# Side-chain swaps in a nanobody against bacterial rhodanese

The starting design was a 112-residue nanobody, modelled against a bacterial rhodanese. All structures and outcomes here come from computation and, though plausible, have not been verified by experiment.

Target sequence: MEILTSKQMVALAKQDIQEVDVNKANEMIKDSKTLIVDVREPGEFAEGHIAGAVNVPRGVLEFKLDPENSKELEHLQKKDLPMLVYCRSGSRSALAVQSIQKLGYSLAVSMIGGMEQWSKDGLPATCK

Starting nanobody: EVQLVESGGGLVQAGGSLRLSCVASGITISNKLMAWYRQPPGNERDWVATINRGRESYADSVKGRFTVSRDNAKNTLYLQMNSLEPEDTATYYCWDFVNDIWGQGTLVTVSS

Co-folded model of the target and the binder:
């Protein structure tokens, strides 16, 4: 078994997934059918997130998005809809997208730069 | 100019096969997330299949019957449709996710 660093794991994930920058992400979320998933911890989410995002922390993501395991988030379990997945900086969300593609979320994409770049570019956030 | 052009549609009897093509120009589709959608008469567009790099995914209704593939040298996306059923009747579209570009569609009619 090859031993990887976290940086190497993220780099490999990015080769396996589709990423979008914050401008494309902002266009995507204008479509009300786009699913928005924030994989940060609840405390991070509470301090500010993209309007319409659902917080599904990285540590429970696969279980919450598996209909064989949970019905709690049926509204996110739409494999036929685009899904924007983001975290603080894009590393956790890259790993998240790589993982949930195996669950069939083939239209899931990771946002480059995460909430940090979103905020730096002055895009709107909410605490609600 | 940037275009996606679908072809290969037509009339086919149930149980038959068709191969759809989507030729891209003005953009490169290699290693990108590309998808096939279909719009049955009088209905909304439904997702059919996705290809992202080498990973393929299929709607339950077409799994095992349809195969999405890509020829990077020809800049072309394919949808091989086998064991066609009347419910597969629709206009089929290819989609470049990142650029949000759709083709004009190709009509597939499956008769009983």
């Amino acid at each position: 078994m090859e031993i990887l660093t976290s940086k190497q794991m993220v780099a490999l994930a990015k080769q396996d997934i589709q990423e979008v920058d914050v401008n494309k992400a902002n266009e995507m979320i204008k479509d009300s059918k786009t699913l928005i998933v924030d994989v940060r911890e609840p405390g991070e989410f509470a301090e500010g997130h993209i309007a319409g995002a659902v917080n599904v922390p990285r540590g429970v993501l696969e279980f919450k998005l598996d209909p064989e395991n949970s019905k709690e988030l049926e509204h996110l379990q739409k494999k036929d809809l685009p899904m924007l997945v983001y975290c603080r900086s894009g590393s956790r969300s890259a790993l998240a997208v790589q993982s949930i593609q195996k669950l069939g979320y083939s239209l899931a994409v990771s946002m480059i730069g995460g909430m940090e770049q979103w905020s730096k570019d002055g895009l709107p956030a909410t605490c609600k | 100019e940037v275009q996606l052009v679908e072809s290969g549609g037509g009339l086919v009897q149930a149980g038959g096969s068709l191969r759809l093509s989507c030729v891209a120009s003005g953009i490169t589709i290699s290693n990108k997330l590309m998808a096939w959608y279909r719009q049955p008469p009088g209905n909304e567009r439904d997702w059919v299949a996705t290809i992202n790099r080498g990973r393929e995914s299929y709607a339950d209704s077409v799994k095992g019957r349809f195969t999405v593939s890509r020829d990077n040298a020809k800049n072309t996306l394919y949808l091989q449709m086998n064991s066609l059923e009347p419910e597969d009747t629709a206009t089929y579209y290819c989609w470049d996710f990142v650029n949000d570009i759709w083709g004009q569609g190709t009509l597939v009619t499956v008769s009983s």

Numbering runs sequentially along each chain, without an antibody scheme. The nanobody sat across a patch of strands, loops and helices. In CDR1, L33 lay against target Q18 and L107. In CDR2, T50, N52 and R53 hydrogen-bonded to target S106, Q101 and the Q15 backbone, respectively, while R55 formed a salt bridge with target D16. CDR3 placed F97 against target M28, P82 and V109, and V98 against target Q18. From the framework, E44 paired with target K33 and W47 rested on target D80.

## S57K

Swapping S57 in CDR2 for lysine was predicted to be very harmful. The serine had only grazed target G104 and S106, yet with lysine the nanobody could no longer be placed reliably. A long, charged side chain may be hard to accommodate beside this loop.

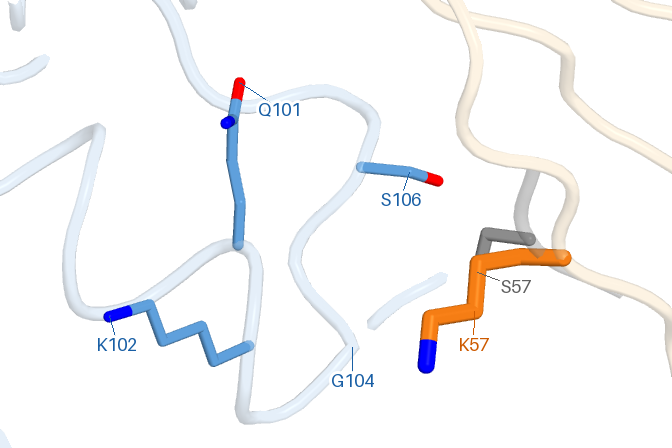
S57K, with the old side chain gray, the new one orange and target Q101, K102, G104 and S106 blue. The close-ups each come from a single predicted structure, whose polar contacts are dashed; some don't hold up in repeat predictions, and the text doesn't count them.

## L33I

Computed binding went down with L33I in CDR1. Isoleucine kept the backbone hydrogen bond and packing with target Q18 but lost target L107. Elsewhere, binder N52 and R53 gained hydrogen bonds to the target backbone, while E44 lost its salt bridge and T50 its hydrogen bond. Branching closer to the backbone may have shifted how the nanobody sat.

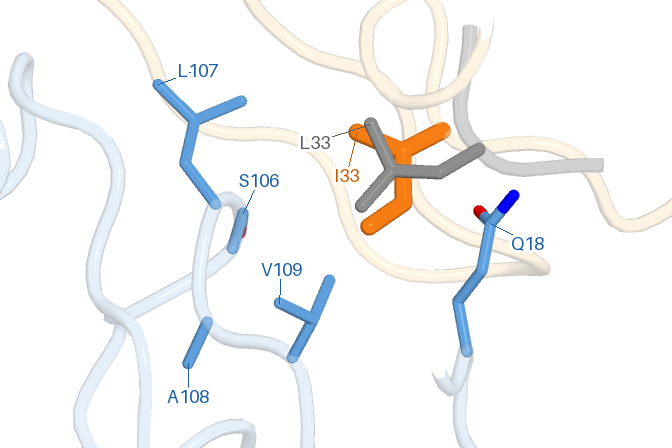
L33I beside target Q18, S106, L107 and V109.

## S57D

Aspartate at binder position 57 was predicted to be harmful. It pressed more closely on target S106 than serine had, but the salt bridge from binder R55 to target D16 disappeared, a loss that may have outweighed the added packing.

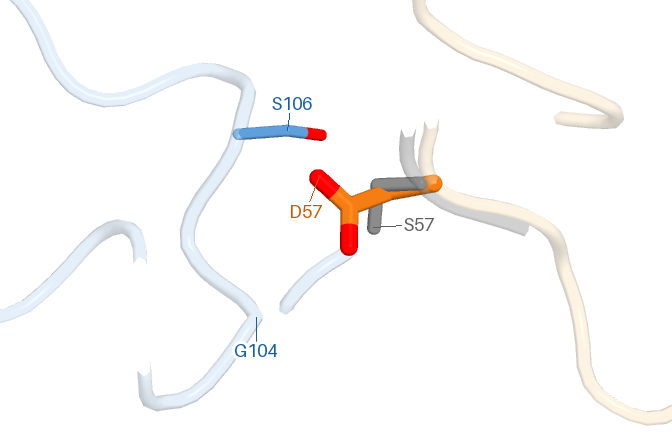
S57D with target G104 and S106.

## N52G

With N52G in CDR2, computed binding fell sharply. Glycine removed the side chain at a position that had hydrogen-bonded to target Q101, and no convincing complex emerged. An unfilled space or a floppier loop could have been responsible.

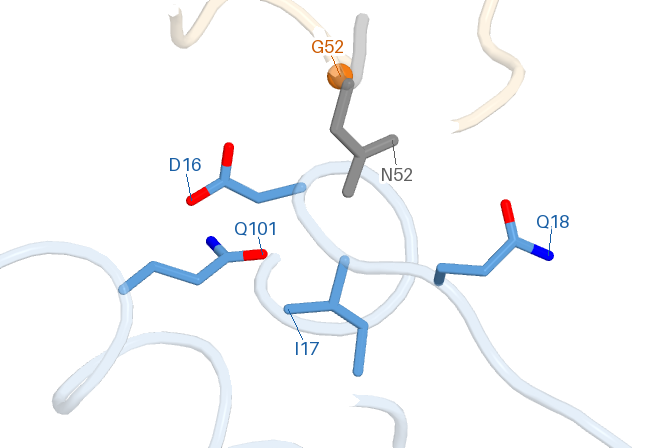
N52G near target D16, I17, Q18 and Q101.

## L33F

The L33F swap sent computed binding far down. Leucine had fitted against target Q18 and L107, whereas the phenylalanine variant had no dependable placement. Both side chains are hydrophobic, so the ring's size and rigidity were the likelier trouble.

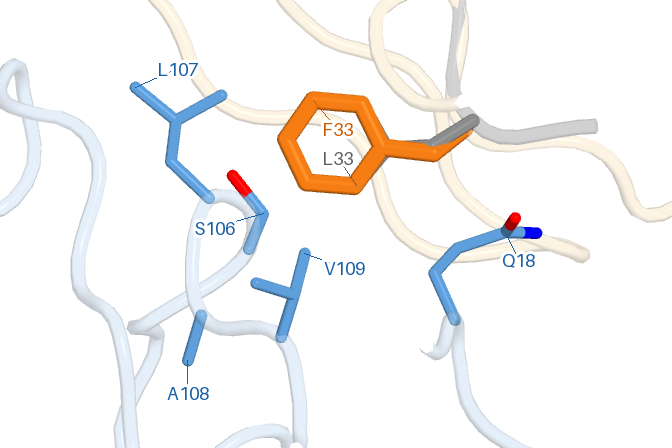
L33F alongside target Q18 and residues S106 through V109.

## N52K

Lysine in place of binder N52 was predicted to do severe harm. The binding mode became uncertain, so no replacement for the hydrogen bond to target Q101 could be identified. Lysine's length or charge probably suited the site less well than the compact, neutral amide.

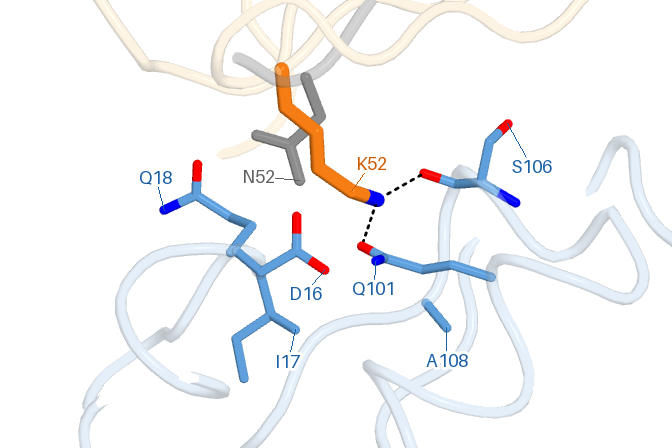
N52K among target D16, I17, Q18, Q101 and S106.

## F97V

In CDR3, F97V was predicted to be helpful, and this variant became the baseline. Phenylalanine had covered target M28, P82 and V109, with a backbone hydrogen bond to target K24. Valine gave these up and settled against target L107.

New hydrogen bonds linked the binder's N31 backbone and N52 to target Q18, and framework Y37 to the backbone of target D80. Meanwhile, binder V98 lost its bond to target K24, and R55 its packing on target Q101. The smaller side chain may have let the nanobody reseat, so that the benefit arose partly at a distance.

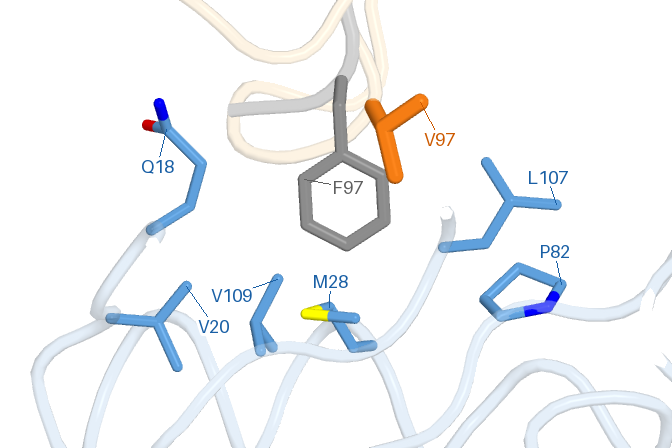
F97V with target Q18, V20, M28, P82, L107 and V109.

## A35F

On the new baseline, A35F drove computed binding steeply down. The CDR1 alanine had only brushed target L107, and phenylalanine left the complex without a trustworthy arrangement. That light contact apparently did not mean there was room for a ring.

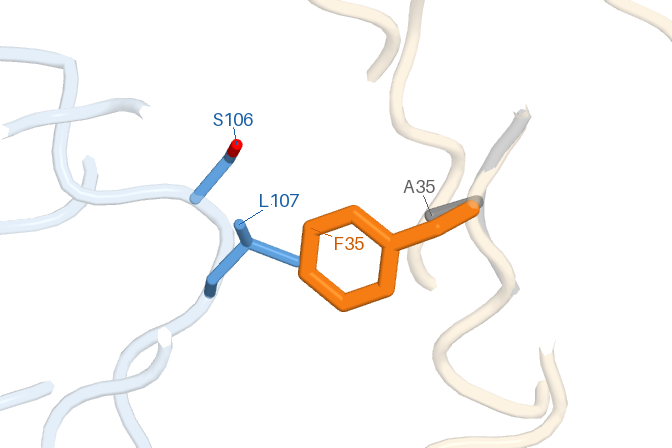
A35F laid onto the earlier design's pose, beside target S106 and L107.

## V98T

V98T was predicted to be harmless but offered no gain, so valine stayed. Threonine leaned on target V20 as valine had. The two have nearly the same shape, which suggests that shape mattered more here than a wholly nonpolar surface.

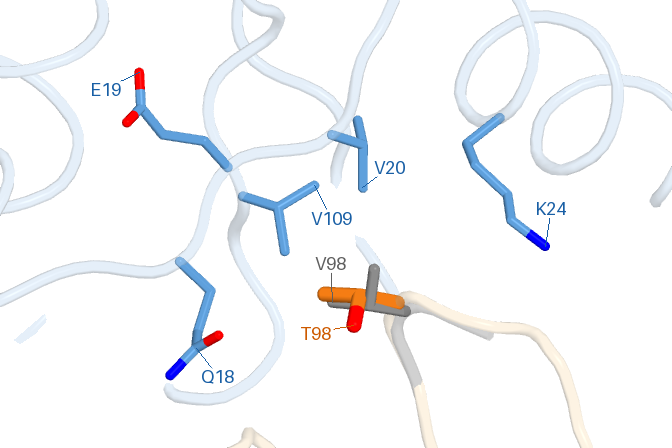
V98T next to target Q18, E19, V20 and K24.

## L33Y

Tyrosine at binder position 33 was predicted to be highly damaging. Where leucine had nestled against target Q18 and L107, no reliable interface could be modelled. As with phenylalanine, an aromatic ring was probably too bulky.

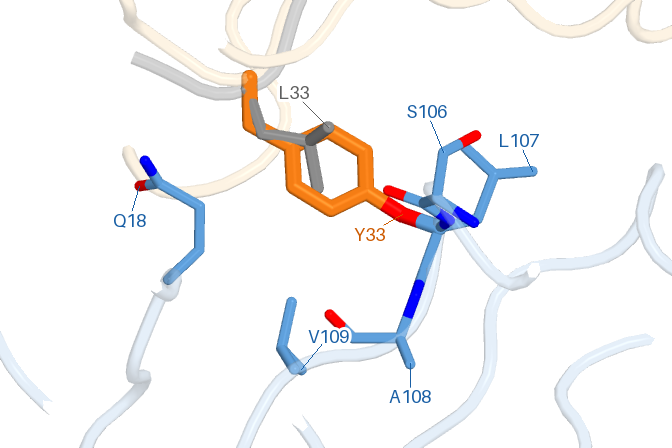
L33Y near target Q18, S106, L107 and V109.

## A35E

Computed binding dropped a long way with A35E. The alanine had sat at the edge of target L107, and with glutamate the nanobody's position was unresolved. Burying a charge beside leucine would be costly, though size alone could explain both this result and A35F.

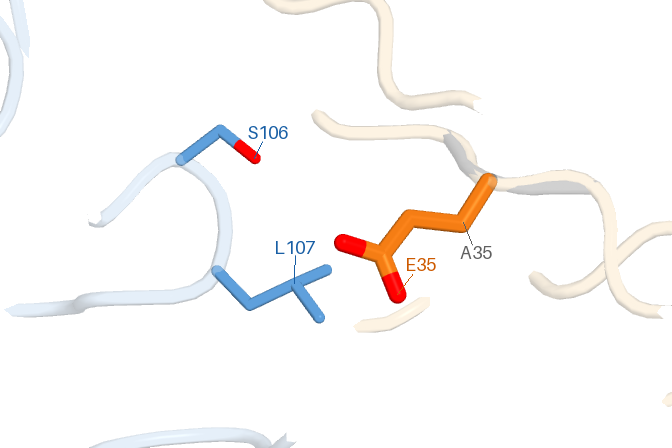
A35E superimposed on the earlier design's pose, with target S106 and L107.

## L33I on the F97V background

Repeated with V97 present, L33I was predicted to be very harmful. Isoleucine retained the packing on target Q18 and L107 and added a backbone hydrogen bond to Q18. However, binder N31 and N52 lost their bonds to that glutamine, with N52 gaining one to the backbone of target S106.

Since target L107 stayed in contact this time, its loss cannot explain both isoleucine results. What they shared was a rearrangement of nearby hydrogen bonds, a possible cause.

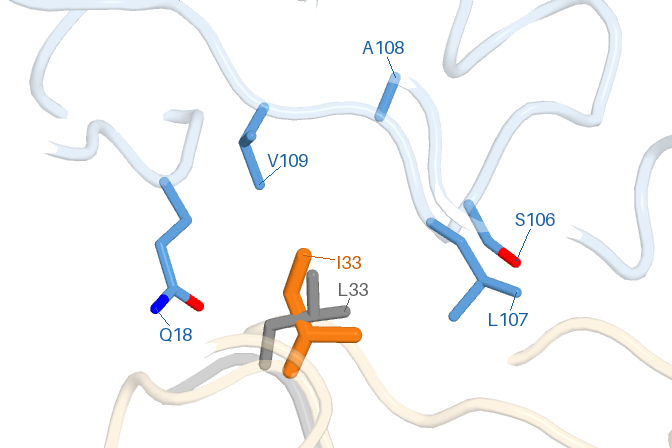
L33I in the F97V background, with target Q18, L107 and V109.

## N52L

Computed binding went up with N52L, making F97V/N52L the baseline. Leucine gave up asparagine's hydrogen bonds to target Q18 and Q101, kept the packing on Q18 and added target I17. Binder L33 regained its backbone bond to target Q18 as N31 lost its own, and binder R55 and V98 picked up packing on target Q101 and K24, respectively. A nonpolar side chain of similar size plausibly gained more against I17 than the amide had earned from polar contacts.

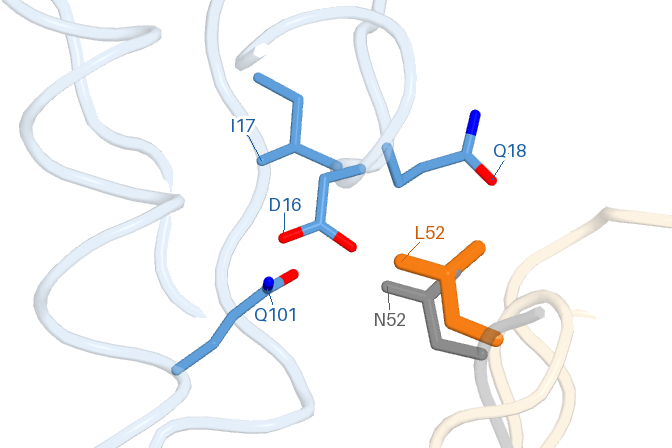
N52L beside target D16, I17, Q18 and Q101.

## L52Y

Changing that leucine to tyrosine was predicted to be strongly harmful. Tyrosine still lay against target I17 and Q18 and even hydrogen-bonded to their backbone, while binder R55 lost its packing on target Q101. These contacts do not explain so large a drop, although the bigger ring may have introduced strain.

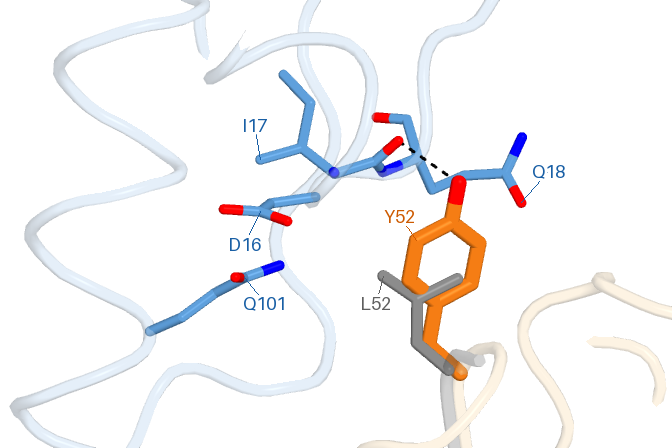
L52Y with target D16, I17, Q18 and Q101.

## V98Y

V98Y brought a large fall in computed binding. Tyrosine kept valine's contacts with target Q18, V20 and K24 and also reached E19. Other packing came apart, however: binder L52 left target Q18, R55 left target Q101 and V97 left target L107. The ring may have propped the rest of the interface open.

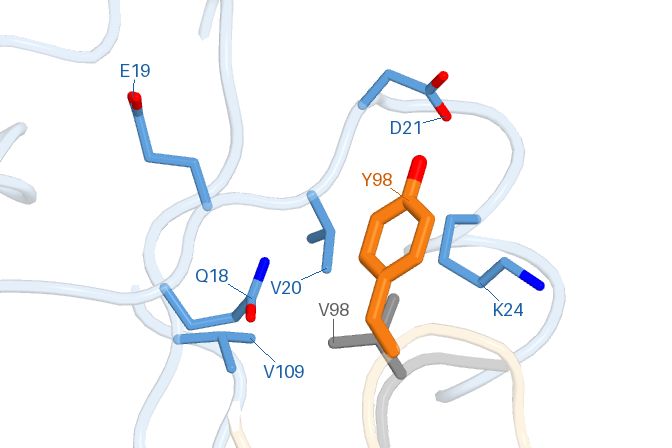
V98Y alongside target Q18 through D21, K24 and V109.

## S57G

Computed binding held level with S57G, which was not carried forward. Glycine, like serine, only skimmed target S106. Together with the lysine and aspartate results, this suggested that the hydroxyl was dispensable provided the residue stayed small and neutral.

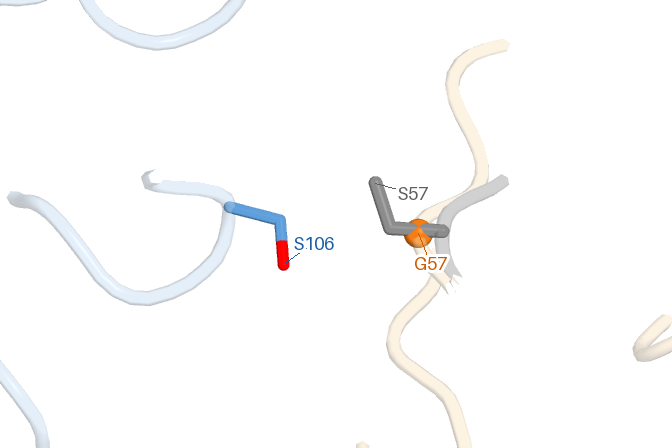
S57G next to target S106.

## V97F

Restoring phenylalanine at binder position 97 was predicted to be harmless, with no advantage, and the baseline kept valine. The ring returned to target M28 and V109 in place of L107, and the backbones of binder residues 97 and 98 again bonded to target K24. In exchange, binder Y37 lost its bond to target D80, and V98 its packing on target V20 and K24. Valine's earlier advantage thus seemed to depend on context, having faded once L52 was present.

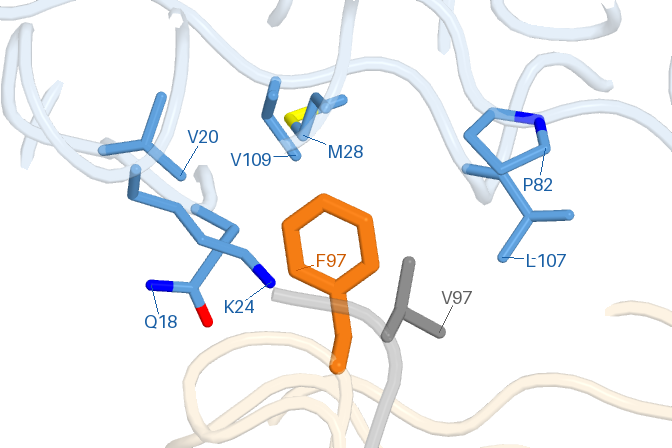
V97F among target K24, M28, P82, L107 and V109.

## V98P

Proline at binder position 98 left computed binding about unchanged and was not adopted. It touched target Q18 but no longer V20 or K24. Binder L52, R55 and V97 also shed packing, while W47 gained contact with target L107. Those same losses at L52, R55 and V97 had accompanied V98Y, so they cannot by themselves account for tyrosine's penalty.

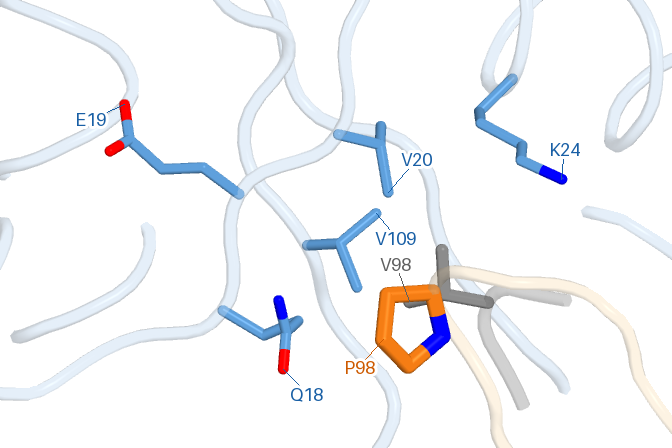
V98P near target Q18, E19, V20 and K24.

## The N52L/F97V design

The best design overall carried N52L/F97V. Its predicted binding was better than the starting nanobody's, and its interface was modelled with confidence.

Final nanobody: EVQLVESGGGLVQAGGSLRLSCVASGITISNKLMAWYRQPPGNERDWVATILRGRESYADSVKGRFTVSRDNAKNTLYLQMNSLEPEDTATYYCWDVVNDIWGQGTLVTVSS

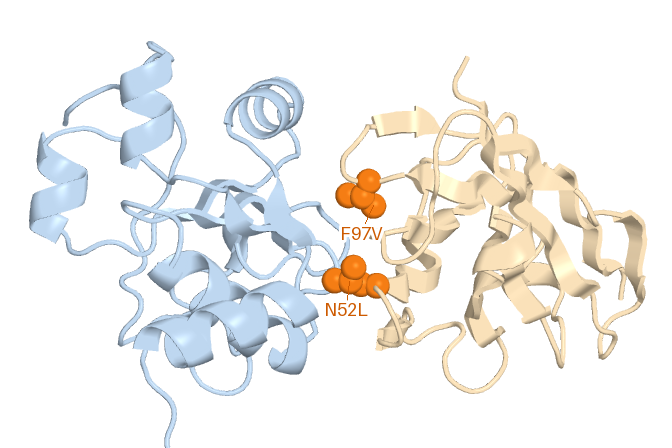
The whole final complex, with the target pale blue, the binder pale orange and the changed side chains, L52 and V97, as orange spheres.

## What the target wants from a binder

The predictions favored an interface built around target Q18, with binder L33, L52 and V98 packed against it and L33 and V97 covering target L107. Polar contacts surrounded this center: binder Y37 and R53 bonded to the target backbone at D80 and Q15, and binder T50, R55 and N99 engaged target S106, D16 and K24, respectively. Binder W47 and W95 added packing on target D80 and P82.

On the binder, the models preferred leucine at 33, where even isoleucine was costly, and a medium-sized nonpolar side chain, again leucine, at 52. They favored small residues at 35 (alanine) and 57 (serine or glycine). Position 98 accepted compact valine, threonine or proline, and 97 took either valine or phenylalanine once L52 was in place. The swaps to avoid, by these predictions, were aromatic rings at 33, 35, 52 or 98, the charged residues tried at 35, 52 and 57, and glycine at 52.